# An antibody Fv against a Phascolarctobacterium glycosyltransferase

The starting design is an antibody Fv that meets a glycosyltransferase family 2 protein from Phascolarctobacterium mainly through its heavy chain.

Target sequence: MNKEPLINIIVPVYNTEKYIRKCLDSIVNQTYRNLEIILVDDGSTDSSGDICDEYAHKDARIKVIHKENGGVSSARNAALDLCTPGGGTSLPLLTVMIG

Starting design: VH: QVQLQESGPGLVKPSETLSLTCTVSGGSISSSKDRWGWIRQPPGKGLEWIGSINSRGLPFYNPSLKSRVTISVDTSKNQFSLKMNSMTAADTAVYYCARQVRSYTKSGYTVGSMYFDYWGQGTLVTVSS VL: QSALTQPPSVSGAPGQRVAISCTGSSANIGAGYPVHWYQQLPRTAPKLLIYGSSKRASGVPDRFSGSQSGTSASLVITGLQPEDEADYFCQSSELGTPILVFGTGTKVTVL

Computed backbone of the complex, before any changes:
């Protein structure tokens, strides 16, 4: 039986189209499999938001939030509102910065 | 003002491939924020999103249709296209192209979603021998 | 495919108020995704009416209003007029995915 606790990974995204694929590939290919990955597109004006949606379309562990630009704090708060109750508050939470 | 116009054959034989083109005028497909979508409507029925594509050629498909749909973009011609293979009578519909854009609600952290602000006039595609 | 349910039809006399419901789930409207509305006059293309749940598209009279609560959204037409006779479709997104969903459509009849 797999007893790995759920880890919530929050990835704030803003105008990182050149780097985001490499970052997301490294997360998706982690040997630790029990992940909830929340990408927060913080009002990107480049292809970053579309790339987020591409990854969510391919991997069910990935969820995407698109919000108006408000900075890392607001992106993290939006992700926390989405997180599964009971799992996200008592388990490891990681914020991954791209770039 | 952005305008969209569908073009292509109105009659397709069963098992053949539908090929439609949407020509955009009064605006540019090159916008990195917009997507360009295809929607269909069987006569007397509701709307079904087929798929969309961004200016860099990244497509997004309705999962129920994905296996037989290809959407492409040609920014130099300001056009995007739909190919749908293995057509059947159930695919008879009016096919629309549309510009897809994102909106946010006013409360800050609220999620945004995409909608279609400009539509082509539509083209009827009939699947018949 | 549709994940949003609308009544098949509603009707009203000129000047009356009609409301069109759009019922979704926790996976779309209930997750806080905005709802958009389209008006389709007979034998024409759909036209954007309401976006972002409550914002009117350019040229749309203020007798059209939209709102969202819980897992549902509503389009209200006050002061119903003969030219409002059309099909109305709601539309939203699925939680965390790029998938778009349309409502089943509502025919508004002006008596």
């Amino acid at each position: 039986m797999n007893k790995e606790p759920l880890i919530n990974i929050i990835v704030p995204v803003y105008n990182t189209e050149k780097y985001i694929r490499k970052c997301l590939d490294s997360i998706v290919n982690q040997t630790y499999r029990n992940l909830e990955i929340i990408l927060v597109d913080d009002g990107s004006t480049d292809s970053s938001g579309d790339i987020c949606d591409e990854y969510a379309h391919k991997d069910a562990r990935i969820k995407v939030i698109h919000k108006e630009n408000g900075g890392v704090s607001s992106a993290r708060n939006a992700a926390l509102d989405l997180c599964t109750p009971g799992g996200g508050t008592s388990l490891p939470l990681l914020t991954v910065m791209i770039g | 003002q952005v305008q969209l116009q569908e073009s292509g054959p109105g009659l397709v034989k069963p098992s053949e491939t539908l090929s439609l083109t949407c020509t955009v005028s009064g605006g540019s497909i090159s916008s990195s924020k917009d997507r360009w979508g295809w929607i269909r409507q069987p006569p007397g029925k509701g709307l079904e999103w087929i798929g969309s594509i961004n200016s860099r050629g990244l497509p997004f498909y309705n999962p129920s249709l994905k296996s037989r749909v290809t959407i492409s973009v040609d920014t130099s011609k300001n056009q995007f296209s739909l190919k749908m293979n293995s057509m059947t009578a159930a695919d008879t519909a009016v096919y629309y192209c549309a510009r897809q854009v994102r909106s946010y609600t006013k409360s800050g952290y609220t999620v945004g979603s995409m909608y279609f602000d400009y539509w082509g006039q539509g083209t009827l595609v009939t699947v018949s021998s | 495919q549709s994940a949003l349910t609308q009544p098949p039809s509603v009707s009203g006399a000129p000047g009356q108020r009609v409301a069109i419901s759009c019922t979704g789930s926790s996976a779309n409207i209930g997750a806080g995704y905005p709802v958009h509305w389209y008006q389709q006059l007979p034998r024409t293309a759909p036209k954007l009416l309401i976006y972002g749940s409550s914002k009117r598209a350019s040229g749309v009279p203020d007798r059209f209003s939209g709102s969202q609560s819980g897992t549902s959204a509503s389009l209200v037409i006050t002061g119903l007029q003969p030219e409002d006779e059309a099909d109305y479709f709601c539309q939203s997104s699925e939680l965390g995915t790029p998938i778009l969903v349309f409502g089943t459509g509502t025919k508004v009849t002006v008596l």

All structures and binding changes here come from computation on predicted interfaces, and none is measured. Numbering is sequential along each chain, with antibody residues marked heavy or light.

Heavy Arg35 forms salt bridges with target Asp50 and Asp53 on an acidic helix, against which heavy Leu58, heavy Phe60 and light Pro98 rest. In CDR-H3, heavy Arg102 also pairs with target Asp53, heavy Tyr104 lies along target His66, Lys67 and Glu68, and heavy Gly112 shares a backbone hydrogen bond with target His66. This design is the first running best.

## Heavy p.Val111Ile + light p.Pro98Val

This mutant is predicted to preserve affinity, and the starting design stays. Heavy residue 111 leaves target Ile65 and only grazes His66. In CDR-L3, valine covers target Asp53 and His57 as proline does, suggesting that either small nonpolar side chain fits.

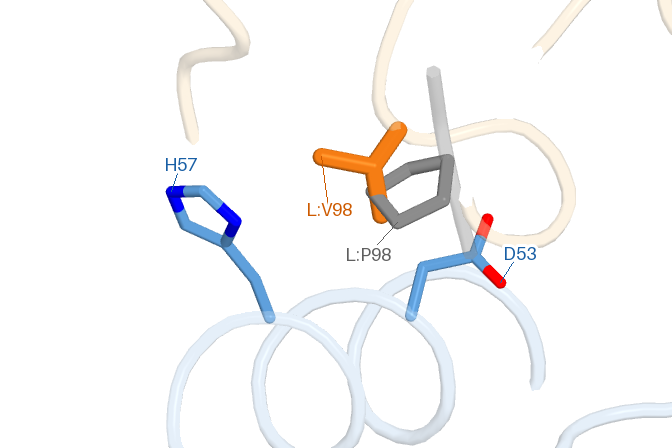
Light p.Pro98Val beside target Asp53 and His57, with the old side chain gray, the new one orange and target residues blue. Here and below, any dashes link polar atoms that lie close in one sampled model; the discussion ignores those that don't recur across predictions.

## Light p.Ala31Gln

Predicted binding improves with this swap, which enters the running best. Alanine in CDR-L1 has no stable contact, whereas glutamine reaches target Leu82, so added length probably helps. Elsewhere, heavy Phe60 trades target Asp50 for His57, which also gains a hydrogen bond to the backbone of heavy Tyr61.

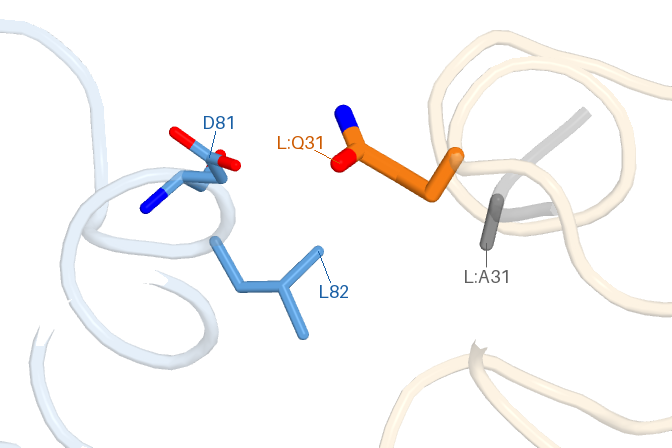
Light p.Ala31Gln with target Asp81 and Leu82.

## Heavy p.Lys33Asp + heavy p.Pro59Ile

Modelled target engagement is comparable to the running best, and neither swap is kept. Lysine lies against target Thr45, which aspartate merely brushes, while proline and isoleucine both skim target His57. The charge reversal may be tolerated because the lysine has no salt bridge to lose.

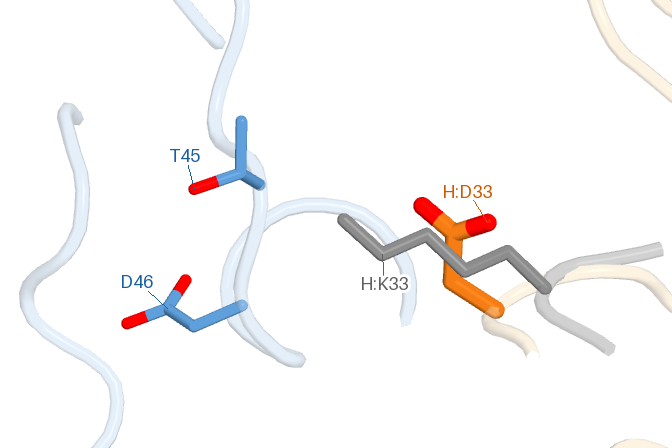
Heavy p.Lys33Asp with target Thr45 and Asp46.

## Heavy p.Val111Ile

The prediction for this swap alone is affinity-neutral, so valine stays. Isoleucine again gives up target Ile65 for a faint touch on His66. Neighbouring heavy Thr110 gains contact with target Glu68, perhaps compensating.

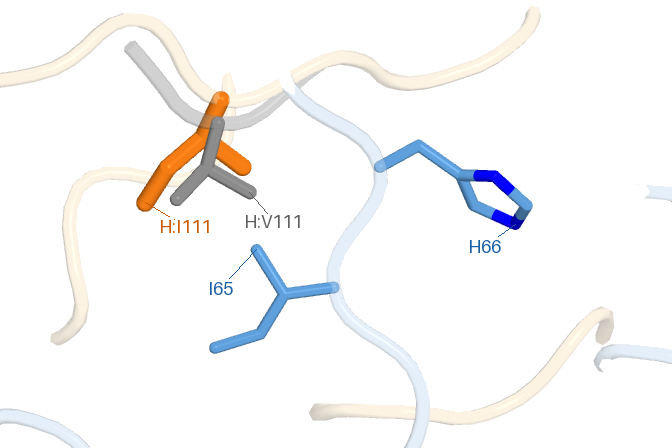
Heavy p.Val111Ile with target Ile65 and His66.

## Heavy p.Arg35Tyr + heavy p.Leu58Asn

This mutant is predicted to lower affinity and is dropped. Tyrosine hydrogen-bonds to target Asp50 and Asp53 but cannot offset their charge as arginine does. Asparagine loses most of leucine's contact with target Glu54, and heavy Asn54 loses its hydrogen bond to target Asp50. Either swap could be responsible.

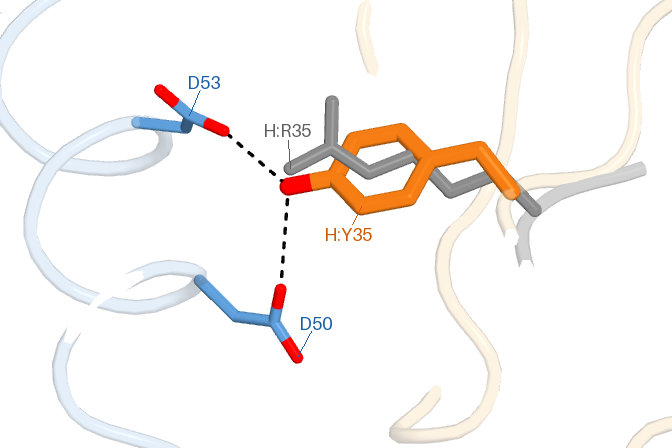
Heavy p.Arg35Tyr with target Asp50 and Asp53.

## Heavy p.Val111Gln + heavy p.Gly112Tyr

Computed binding worsens sharply with this pair, leaving the running best unchanged. Glutamine scarcely reaches valine's partner, target Ile65. Tyrosine contacts target His66 and hydrogen-bonds to Asp53, but glycine's backbone bond to His66 disappears. The loop may need glycine's small size and flexibility to make that bond, although the swaps are not tested separately.

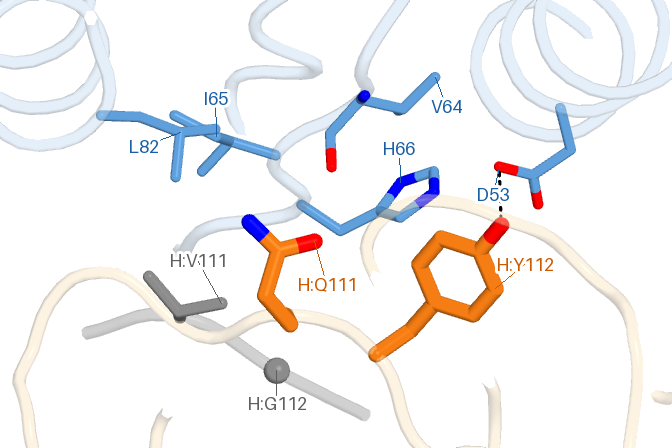
Heavy p.Val111Gln + heavy p.Gly112Tyr with target Asp53, Val64, Ile65, His66 and Leu82.

## Heavy p.Arg102Tyr + light p.Gln31Ala

Predicted engagement falls far below the running best, and both swaps are discarded. The mutant cannot be placed reliably on the target, so its contacts are unknown. It removes the arginine that pairs with target Asp53 and leans on His66, and undoes the earlier reach to Leu82. Both losses plausibly contribute.

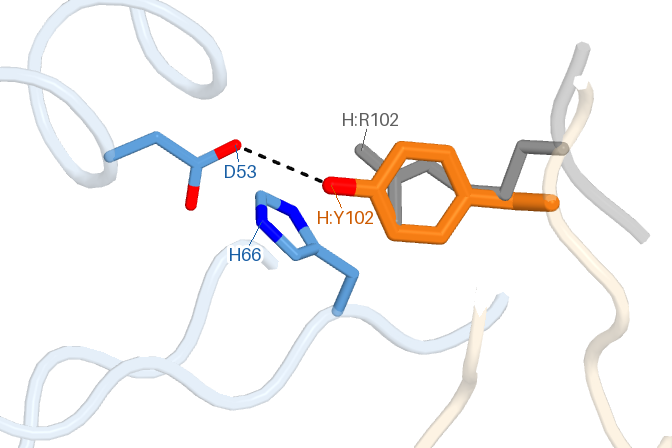
Heavy p.Arg102Tyr with target Asp53 and His66.

## Heavy p.Phe60Tyr

The prediction for this CDR-H2 swap is strongly affinity-reducing, so phenylalanine stays. Both rings sit against target Asp53 and His57. Elsewhere, heavy Val111 loses target Ile65 and heavy Thr110 gains target Glu68. The added hydroxyl may be hard to accommodate, but the contacts do not explain so large a loss.

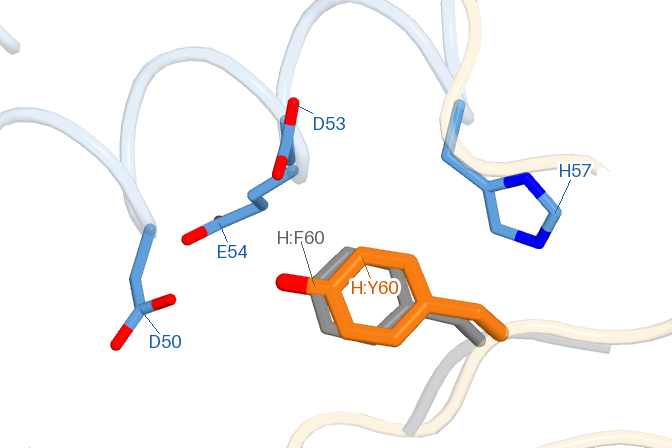
Heavy p.Phe60Tyr with target Asp50, Asp53, Glu54 and His57.

## Heavy p.Tyr104Gln

This mutant is computed to lower affinity and is set aside. Tyrosine spans target His66, Lys67 and Glu68, whereas glutamine only brushes Glu68. Heavy Phe60 also loses target His57. A broad ring seems to cover this stretch better than a narrow, flexible amide.

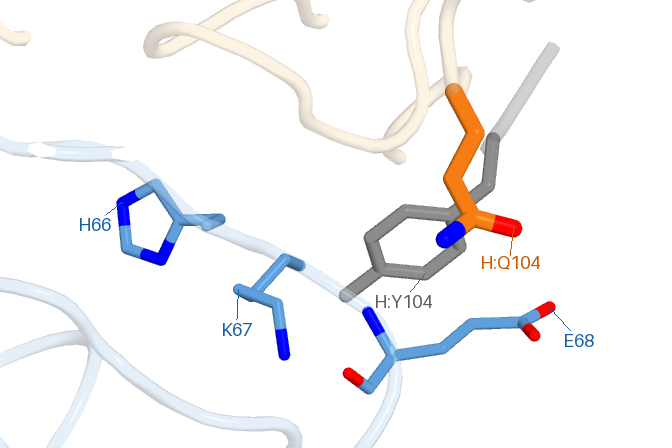
Heavy p.Tyr104Gln with target His66, Lys67 and Glu68.

## Heavy p.Tyr109Pro + light p.Gln31Lys

Modelled binding improves, and this mutant becomes the running best. Proline surrenders tyrosine's contacts with target Ser74 and Ala78 without lasting replacements, while lysine keeps glutamine's contact with target Leu82. These contacts do not explain the gain. Proline might stiffen CDR-H3, or lysine might favor the charge of nearby target Asp81, but neither swap can be credited alone.

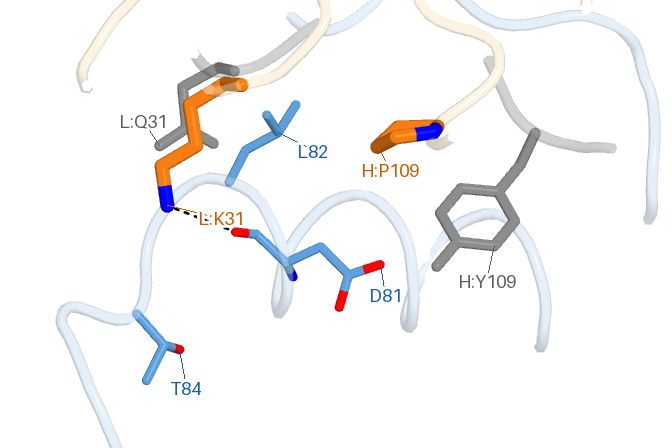
Heavy p.Tyr109Pro + light p.Gln31Lys with target Asp81, Leu82 and Thr84, the old binder overlaid on the new pose.

## Heavy p.Ser32Ala + heavy p.Leu58Ala

Expected engagement is similar to the running best, which stands. Heavy Ala32 settles against target Asp46 and Ser47, where serine only skims Thr45 and Asp50. Heavy Ala58 keeps target Glu54 but loses Asp50. Heavy Asn54 gains a hydrogen bond to target Glu54, while heavy Arg56 loses one to target Ser47 and approaches the like-charged target Arg21. Gains and losses may cancel.

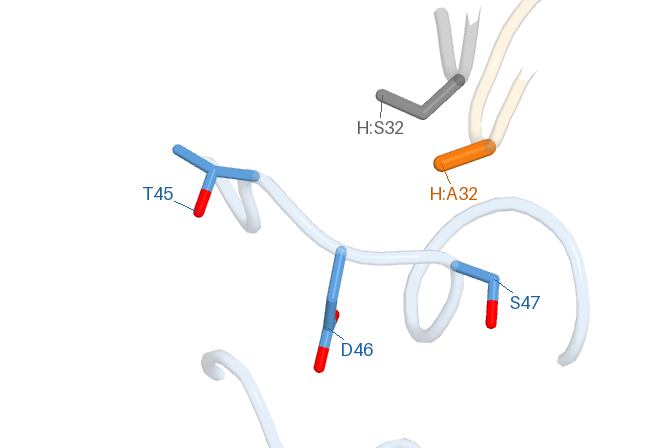
Heavy p.Ser32Ala with target Thr45, Asp46 and Ser47.

## Heavy p.Phe60Leu

The prediction here is a large reduction in affinity, and the swap is rejected. Leucine retains target Asp53 but loses His57. Together with the tyrosine result, this suggests that the site favors an aromatic ring without a polar tip.

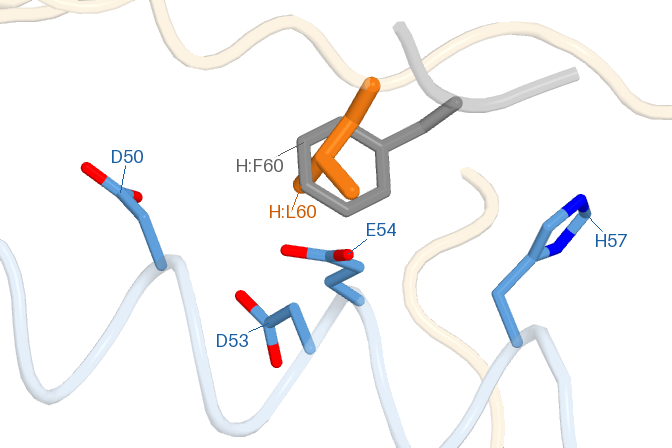
Heavy p.Phe60Leu with target Asp50, Asp53, Glu54 and His57.

## Light p.Leu95Ile

This mutant is expected to preserve affinity and is not carried forward. Leucine in CDR-L3 grazes target Lys63, whereas isoleucine rests on target Leu82. That nonpolar contact apparently brings little net benefit.

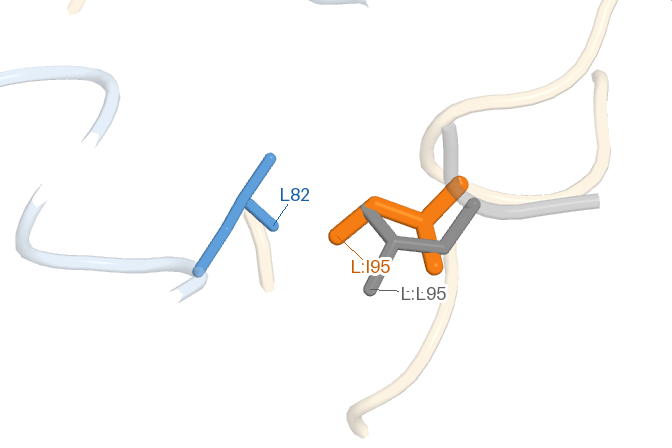
Light p.Leu95Ile with target Leu82.

## Heavy p.Leu58Asn + light p.Lys31Ile

Predicted binding worsens, so neither swap is kept. Asparagine hydrogen-bonds to target Glu54 but loses leucine's contact with Asp50, and isoleucine fails to hold target Leu82. Heavy Asn54 and Arg56 shift contacts as in the neutral double-alanine mutant. That hints at a cost from losing light Lys31, although heavy Asn58 appears in two weaker-predicted mutants and may share the blame.

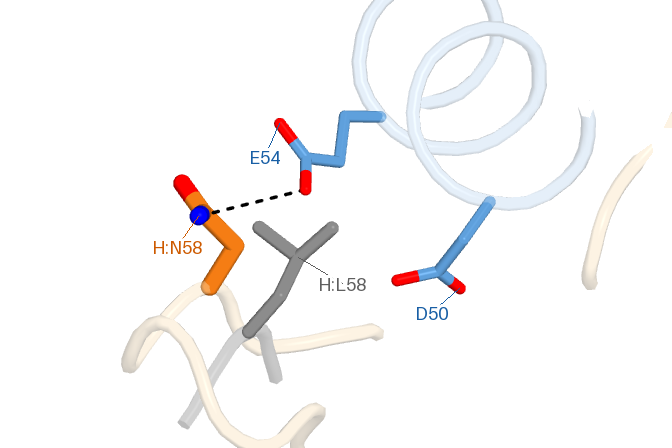
Heavy p.Leu58Asn with target Asp50 and Glu54.

## Heavy p.Tyr104Asp + heavy p.Val111His

Computed engagement is reduced relative to the running best, and the pair is dropped. Aspartate loses all of tyrosine's contacts and may be repelled by target Glu68. Valine by now only skims target His66 and Leu82, whereas histidine lies against Ile65 and Lys67 and hydrogen-bonds to the His66 backbone. These additions seem insufficient to replace the tyrosine ring.

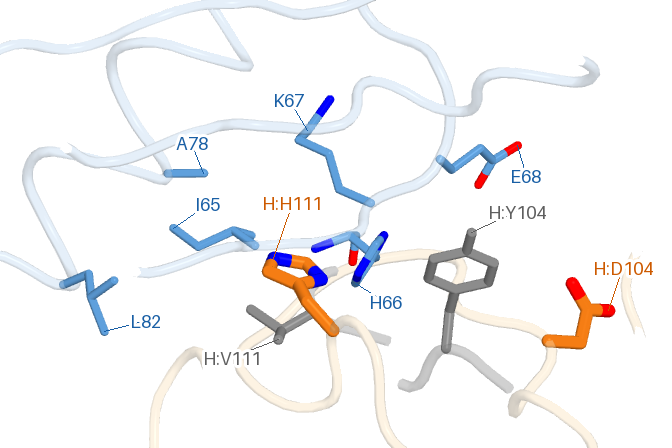
Heavy p.Tyr104Asp + heavy p.Val111His with target Ile65, His66, Lys67, Glu68, Ala78 and Leu82.

## The resulting design

The overall best differs from the start by heavy p.Tyr109Pro + light p.Ala31Lys. It is predicted to bind better, with moderate confidence in the modelled interface.

Final design: VH: QVQLQESGPGLVKPSETLSLTCTVSGGSISSSKDRWGWIRQPPGKGLEWIGSINSRGLPFYNPSLKSRVTISVDTSKNQFSLKMNSMTAADTAVYYCARQVRSYTKSGPTVGSMYFDYWGQGTLVTVSS VL: QSALTQPPSVSGAPGQRVAISCTGSSANIGKGYPVHWYQQLPRTAPKLLIYGSSKRASGVPDRFSGSQSGTSASLVITGLQPEDEADYFCQSSELGTPILVFGTGTKVTVL

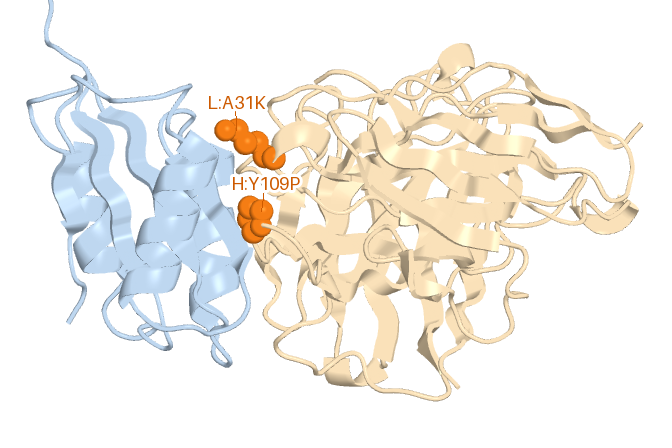
The whole final complex, with the target pale blue, the binder pale orange and side chains that differ from the start as orange spheres.

## What this target wants from a binder

The predictions most clearly favor two aromatic side chains: heavy Phe60 against target Asp53 and His57, and heavy Tyr104 along target His66 to Glu68. They also favor a long side chain, glutamine or lysine, at light position 31 to reach target Leu82.

Paired swaps give less direct support for positive charge at heavy Arg35 and Arg102 facing the acidic helix, for heavy Gly112 bonding to the target backbone, and for proline at heavy position 109 alongside light Lys31. Heavy positions 32, 33 and 59 and light positions 95 and 98 appear tolerant of the swaps tried.

The predictions disfavor even conservative changes to heavy Phe60, smaller polar residues at heavy position 104, and trading salt bridges or the backbone hydrogen bond for the bulk of a tyrosine.